# Mutations in a minibinder against a DUF1330 protein

The target is a DUF1330 domain-containing protein from Cytophagales.

Target sequence: MLYFTQILFVNEGQEAVFHSFEDRVLPLLQRHRGELLYRVRPLKPAVVATAMGYPYEVHLVTFPTMADFEAYRDDPERLQHMPLKNQSIAKVLLIKGEQLS

Starting binder sequence: MLIKAPFNPYLIAKEAVDRTAAAVNREVERAAPGEPVRIEIYDLRGELVFSKEYEAAGDITEERMKDILRGMSI

Modelled complex:
Amino acid sequence: MLYFTQILFVNEGQEAVFHSFEDRVLPLLQRHRGELLYRVRPLKPAVVATAMGYPYEVHLVTFPTMADFEAYRDDPERLQHMPLKNQSIAKVLLIKGEQLS
Amino acid sequence: MLIKAPFNPYLIAKEAVDRTAAAVNREVERAAPGEPVRIEIYDLRGELVFSKEYEAAGDITEERMKDILRGMSI
């Protein structure tokens, strides 16, 4: 089981475009055995300290295997929405982990 | 033609995407229009994170490369 944390930084004023992107691609997780365990949109006061700026959203996503993640990533339906990601997302930090036990 | 480029898929920012896509595109422009091109992207630890062969150099654009690089996350 692979656990992905991603921290998303959205261009100011592009939040609606980002939500449109998410509405299109997050449902595709289930097609590839992915699961969105947490999706949080912190208010600025909830961010006690940062060296990276204020995140717009933080996700915890699982996939059973690397091949499942790659199939989601490369899904042609997902790929047709990349212009929305390009317009709205300033940067993404992606952390890949494995459950120790 | 084989094109190899480094890219950090774990911290994807516009400047890094633009820089890598431009570098790859400059190498693609050196190929003959009908020449097959293989593009390999390696992370900063040297691990292969993208590999694709295009039957002709005209089958890949700088904008498509940007989309590929931006799509390396969730």

Every structure and binding outcome described here is a computational prediction, not a measurement.

## 1. I74->D

For binder mutation I74->D, the model predicts impaired binding relative to the starting design, which serves as the baseline until a mutant improves on it. The mutation replaces the hydrophobic C-terminal side chain with an acidic one. Neither design can be placed reliably on the target, so contacts cannot explain the loss. The binder keeps I74.

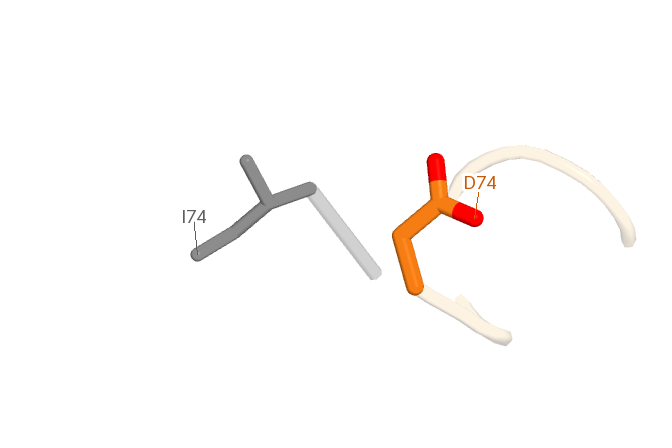
Close-up of I74->D with the old binder laid onto the new pose, the old side chain gray and the new one orange; target residues, blue in other close-ups, are too distant to be drawn. Throughout, dashed lines are the polar contacts of just the one model drawn; the description keeps to bonds found in a majority of the models.

## 2. G71->S

The G71->S mutant is predicted to bind about as strongly as the baseline. S71, in the binder's second helix, makes a backbone hydrogen bond to target R78 and rests against target M82. The baseline's placement is too uncertain to tell whether these contacts are new, and glycine is retained.

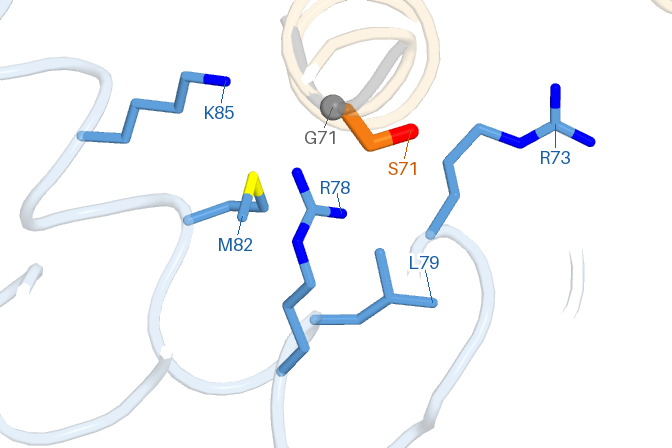
Binder mutation G71->S with target R73, R78, L79, M82 and K85.

## 3. I74->K

Computed against the baseline, I74->K is negative for binding. The mutant has no dependable docking geometry from which to read contacts. Since both charges fare worse at the binder's terminus, the loss of hydrophobic character is a likelier cause than the sign of the charge. Isoleucine stays.

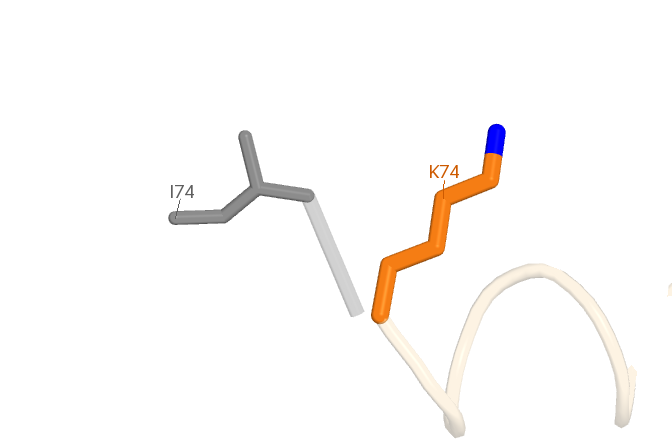
Binder mutation I74->K, with the old binder laid onto the new pose and no target residue near enough to draw.

## 4. D67->L and M72->A

The model predicts impaired binding for D67->L combined with M72->A. Both lie in the binder's second helix, where one removes a negative charge and the other shortens a hydrophobic side chain. The complex remains poorly defined, and the loss cannot be assigned to either mutation. Neither is carried forward.

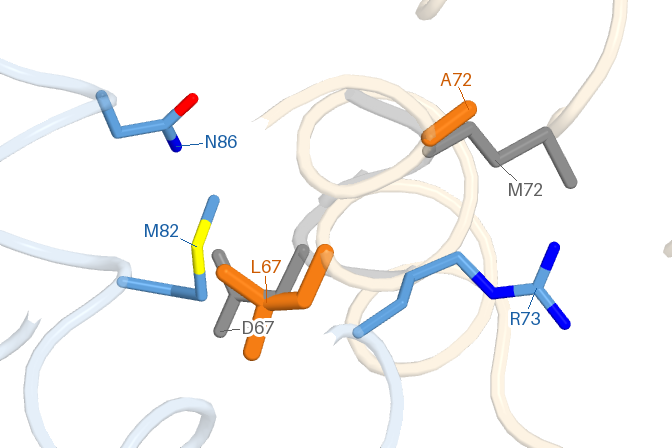
Binder mutations D67->L and M72->A with target R73, M82 and N86.

## 5. I12->Y

The I12->Y mutant is expected to bind about as well as the baseline. Y12, in the binder's second strand, lies against target V92, and their backbones share a hydrogen bond. Such strand pairing does not require a particular side chain, which may be why the aromatic ring offers no advantage. The binder retains I12.

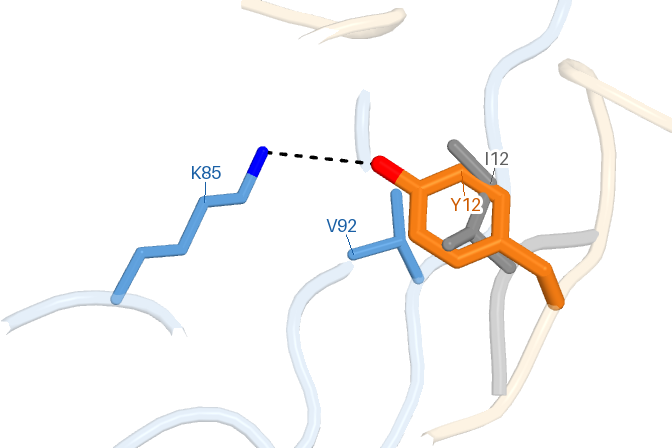
Binder mutation I12->Y with target K85 and V92.

## 6. P9->S

The computed outcome of P9->S is essentially flat for binding. Serine should make this binder loop more flexible than proline does, but neither version settles into a trustworthy position on the target, leaving no contacts to compare. The baseline is unchanged.

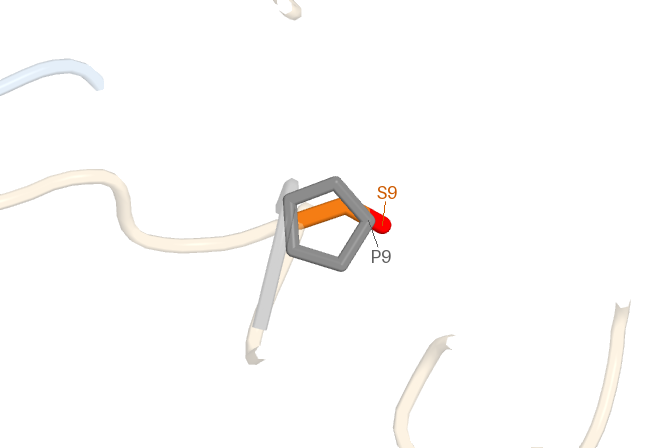
Binder mutation P9->S, with no target residue near enough to draw.

## 7. S73->L

Model output for S73->L indicates impaired binding. The mutation exchanges a small hydroxyl-bearing side chain in the binder's terminal loop for a larger hydrophobic one. Added bulk or lost hydrogen bonding could be responsible, but both complexes are too uncertain to show this. Serine is kept.

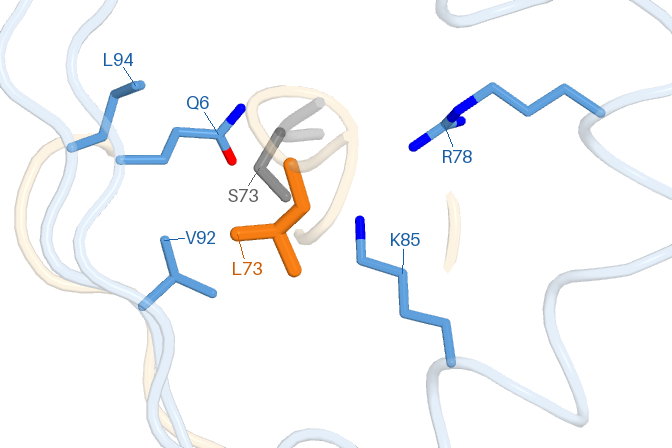
Binder mutation S73->L with target Q6, R78, K85, V92 and L94.

## 8. L11->I and M72->R

The mutant carrying L11->I and M72->R is predicted to bind less strongly than the baseline. The first mutation shifts a side-chain branch in the binder's second strand, and the second adds a positive charge to its second helix. No reliable contacts are available, and the two effects cannot be separated. Both mutations are dropped.

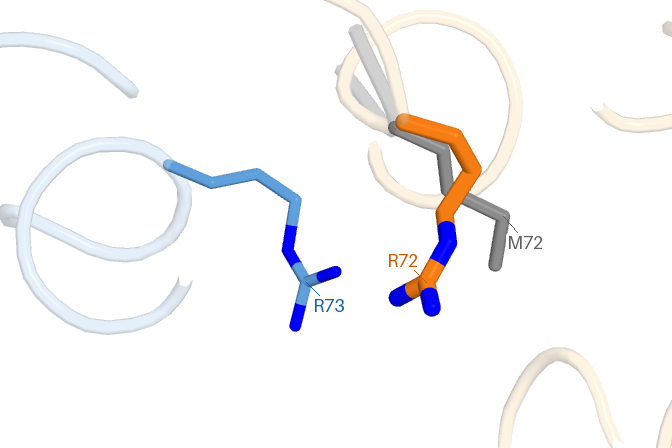
Binder mutation M72->R with target R73.

## 9. A13->T

Computed against the baseline, A13->T is strongly positive for binding. The previously uncertain complex now has a defined arrangement, with T13 in the binder's second strand lying against target K91. Threonine is branched at its beta carbon and favors extended backbones more than alanine does, so it may steady the binder strand for pairing with the target strand. That could explain a gain larger than this modest contact suggests. The mutant becomes the baseline.

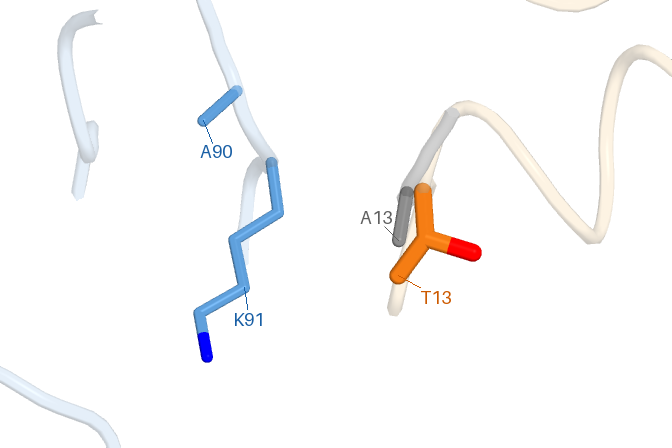
Binder mutation A13->T with target A90 and K91.

## 10. Y10->K

The model predicts severely impaired binding for Y10->K. In the baseline, binder loop residue Y10 pairs its backbone with that of target L94 and packs against target L94 and K96. Lysine preserves the backbone hydrogen bond but loses the packing, and its charge may be unwelcome near target K96.

Elsewhere, hydrogen bonds from binder V49 to target R73 and from binder S73 to target Q6 disappear, while binder D67 gains one to target N86. The ring thus appears to help seat the wider interface, and tyrosine stays.

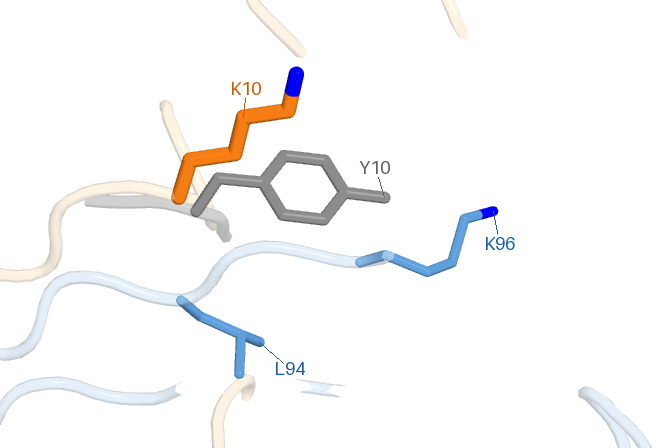
Binder mutation Y10->K with target L94 and K96.

## 11. I74->R

The I74->R mutant is predicted to bind far less strongly than the baseline. Binder I74 occupies a largely hydrophobic pocket formed by target F4, Q6, V61, F69 and Y72, with backbone hydrogen bonds to target Q6, Y72 and R78. With arginine, the binder can no longer be placed reliably. A long, charged side chain probably cannot be buried here, consistent with the losses for aspartate and lysine. The mutation is rejected.

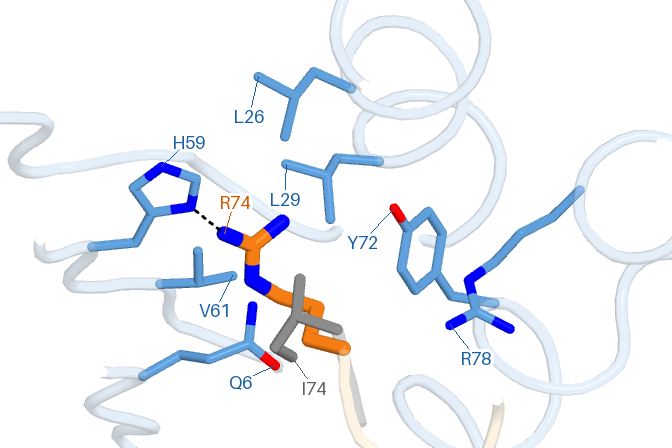
Binder mutation I74->R with target Q6, L26, L29, H59, V61, Y72 and R78.

## 12. R70->P

For R70->P, computed binding is about level with the baseline. R70, in the binder's second helix, touches and hydrogen-bonds to target N86 and makes a backbone hydrogen bond to target K85. Proline gives up the bond to N86, keeps the backbone bond and rests against both residues.

Binder K14 gains backbone pairing with target A90, and binder D67 shifts from target M82 to P83. However, binder Y10 loses contact with target K96, and binder V49 loses its bond to target R73. These changes may roughly cancel, and the mutation is not adopted.

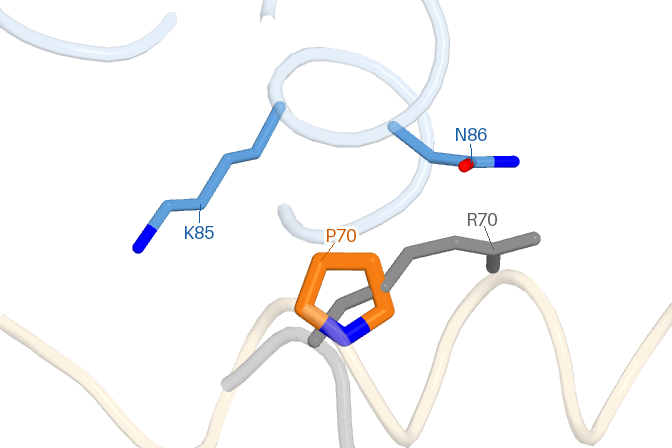
Binder mutation R70->P with target K85 and N86.

## 13. Y10->L

Model output for Y10->L shows impaired binding. Leucine maintains both the backbone hydrogen bond and the packing with target L94, but does not reach target K96, and binder S73 loses its hydrogen bond to target Q6. The surviving hydrophobic contact may explain why leucine costs less than lysine. The baseline keeps tyrosine.

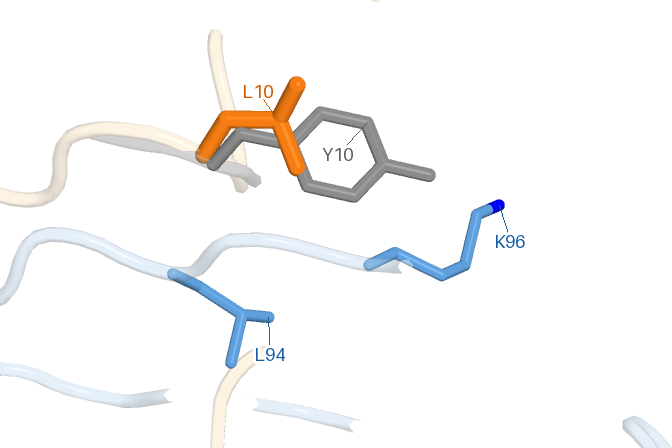
Binder mutation Y10->L with target L94 and K96.

## 14. L11->F

The L11->F mutant is expected to bind about as strongly as the baseline. L11, in the binder's second strand, contacts target L93, and phenylalanine extends that contact to target M52 and K91. The site evidently has room for a ring, though the contacts do not explain why the extra packing brings no benefit. Leucine remains.

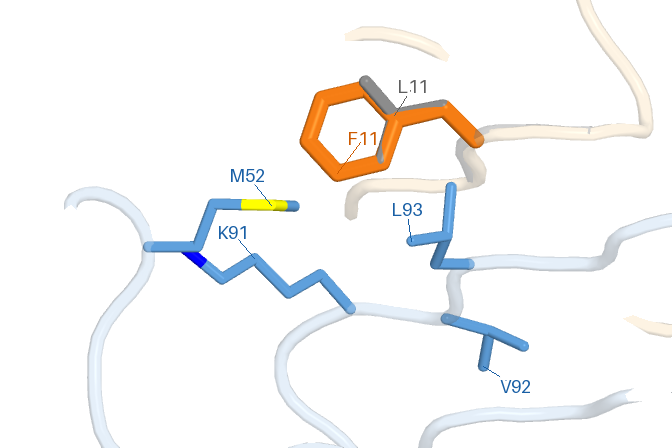
Binder mutation L11->F with target M52, K91, V92 and L93.

## 15. R70->M

Computed against the baseline, R70->M is strongly positive for binding. Methionine loses arginine's hydrogen bond to target N86 but keeps the backbone bond to target K85, and its packing spreads from N86 to target K85 and I89. Binder K14 pairs with the backbone of target A90, and binder D67 gains contact with target P83 and a hydrogen bond to N86. Binder Y10 no longer touches target K96.

Proline also removes the charge and produces the A90 and P83 contacts, without a net gain. Methionine's advantage may therefore come from reaching the hydrophobic I89, allowing the D67 hydrogen bond, or suiting a helix better. This mutant, which also carries A13->T, becomes the baseline.

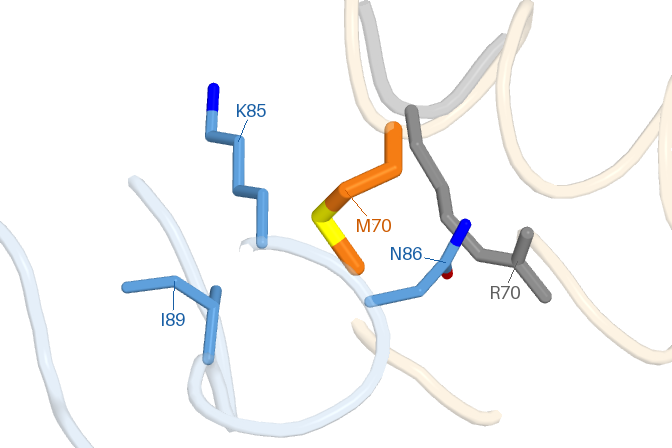
Binder mutation R70->M with target K85, N86 and I89.

## 16. Y10->E

The model predicts impaired binding for Y10->E. Glutamate retains the backbone pairing with target L94 but loses tyrosine's packing against it, and binder M70 loses its backbone hydrogen bond to target K85. Because Y10 does not contact target K96 in this baseline, the result suggests that covering L94 matters in itself. Tyrosine is again retained.

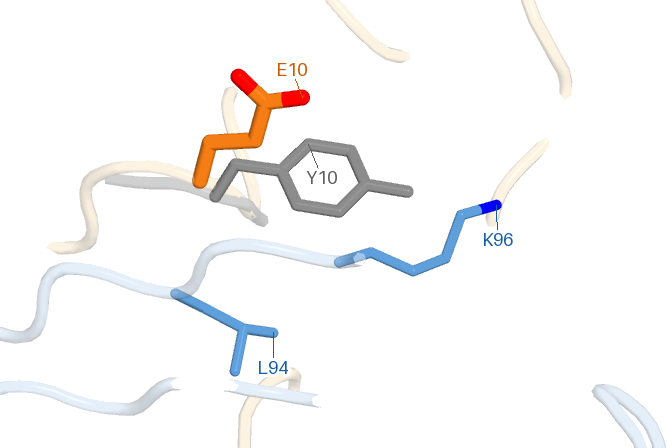
Binder mutation Y10->E with target L94 and K96.

## 17. G71->Y

The G71->Y mutant is predicted to bind much less strongly than the baseline. Tyrosine keeps glycine's backbone hydrogen bond to target R78 and adds packing against target L79 and M82, while binder S73 gains contact with target V92. However, binder M70 loses its backbone bond to target K85, and binder I74 stops packing against target Q6.

The bulky ring probably displaces the end of the helix and the terminal residue beyond it. A size limit would also fit the neutral result for serine, although that comes from an earlier baseline. Glycine stays.

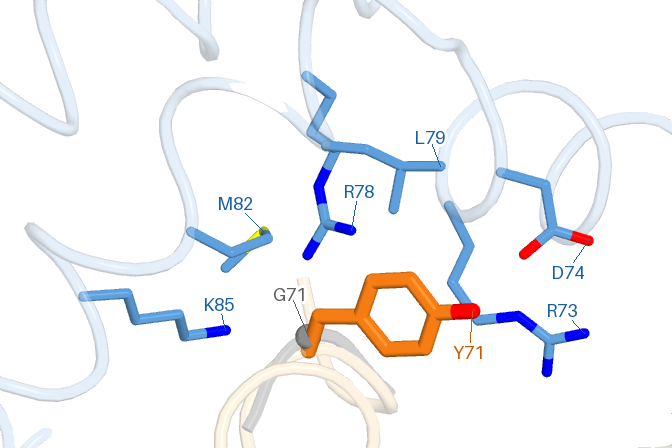
Binder mutation G71->Y with target R73, D74, R78, L79, M82 and K85.

## 18. F50->W and M72->F

The computed outcome of F50->W together with M72->F is positive for binding. F50, in the binder's fourth strand, has no consistent contact with the target, whereas W50 lies against target R73. A broad indole ring generally suits arginine's flat, charged group. In the binder's second helix, F72 only grazes target F69, R73 and L94, as M72 does, while neighboring binder S73 gains packing against L94.

The tryptophan contact is a plausible contributor, but phenylalanine could also help position the terminal loop. Neither mutation is tested alone, so the gain belongs to the pair, and both are kept.

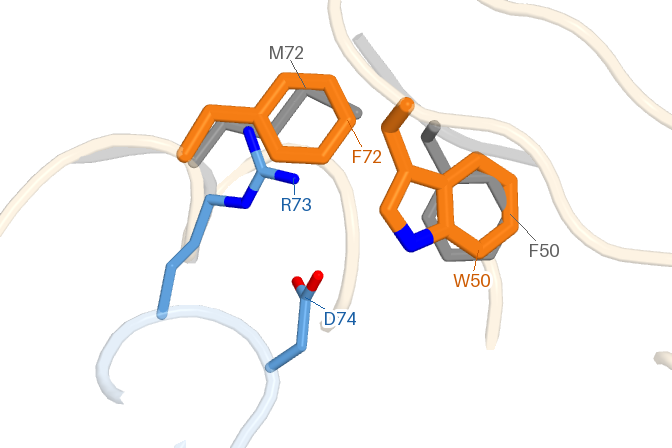
Binder mutations F50->W and M72->F with target R73 and D74.

## The best design and what the target favors

The highest-ranked design carries A13->T, F50->W, R70->M and M72->F. Its predicted binding is far better than that of the starting design, and its interface is modelled with confidence.

Final binder sequence: MLIKAPFNPYLITKEAVDRTAAAVNREVERAAPGEPVRIEIYDLRGELVWSKEYEAAGDITEERMKDILMGFSI

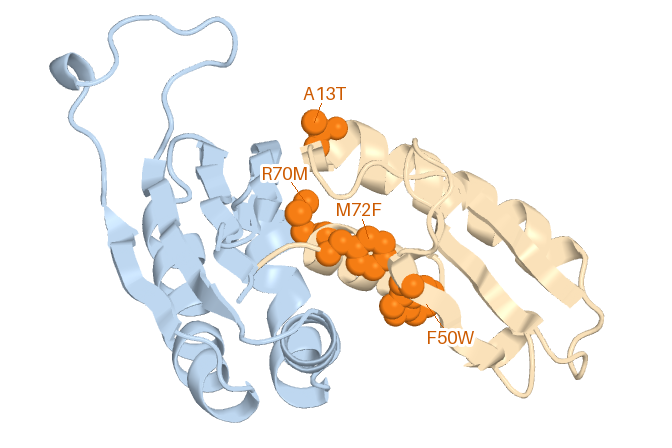
The whole final complex, with the target pale blue, the binder pale orange and the side chains that differ from the start shown as orange spheres.

The predictions favor a binder that pairs with the target's strand and fills the nearby hydrophobic pocket. The backbones of binder Y10, I12 and K14 bond to target L94, V92 and A90, respectively. Along this stretch, strand-favoring threonine is much preferred to alanine at position 13, and aromatic tyrosine at position 10 outranks leucine and either charge. Larger rings at positions 11 and 12 bring no clear benefit.

At the binder's C terminus, the predictions favor hydrophobic I74 in the pocket, small polar S73 bonding to target R78 and K85, and flexible, nonpolar M70 reaching target I89. Binder D67 adds a hydrogen bond to target N86, and the aromatic residues W50 and F72 are favored as a pair. The changes to avoid are a charged side chain at binder position 10 or 74, a bulky ring at 71 and leucine at 73. Added contacts appear useful only when they leave the strand pairing, the helix end and the terminal isoleucine well seated.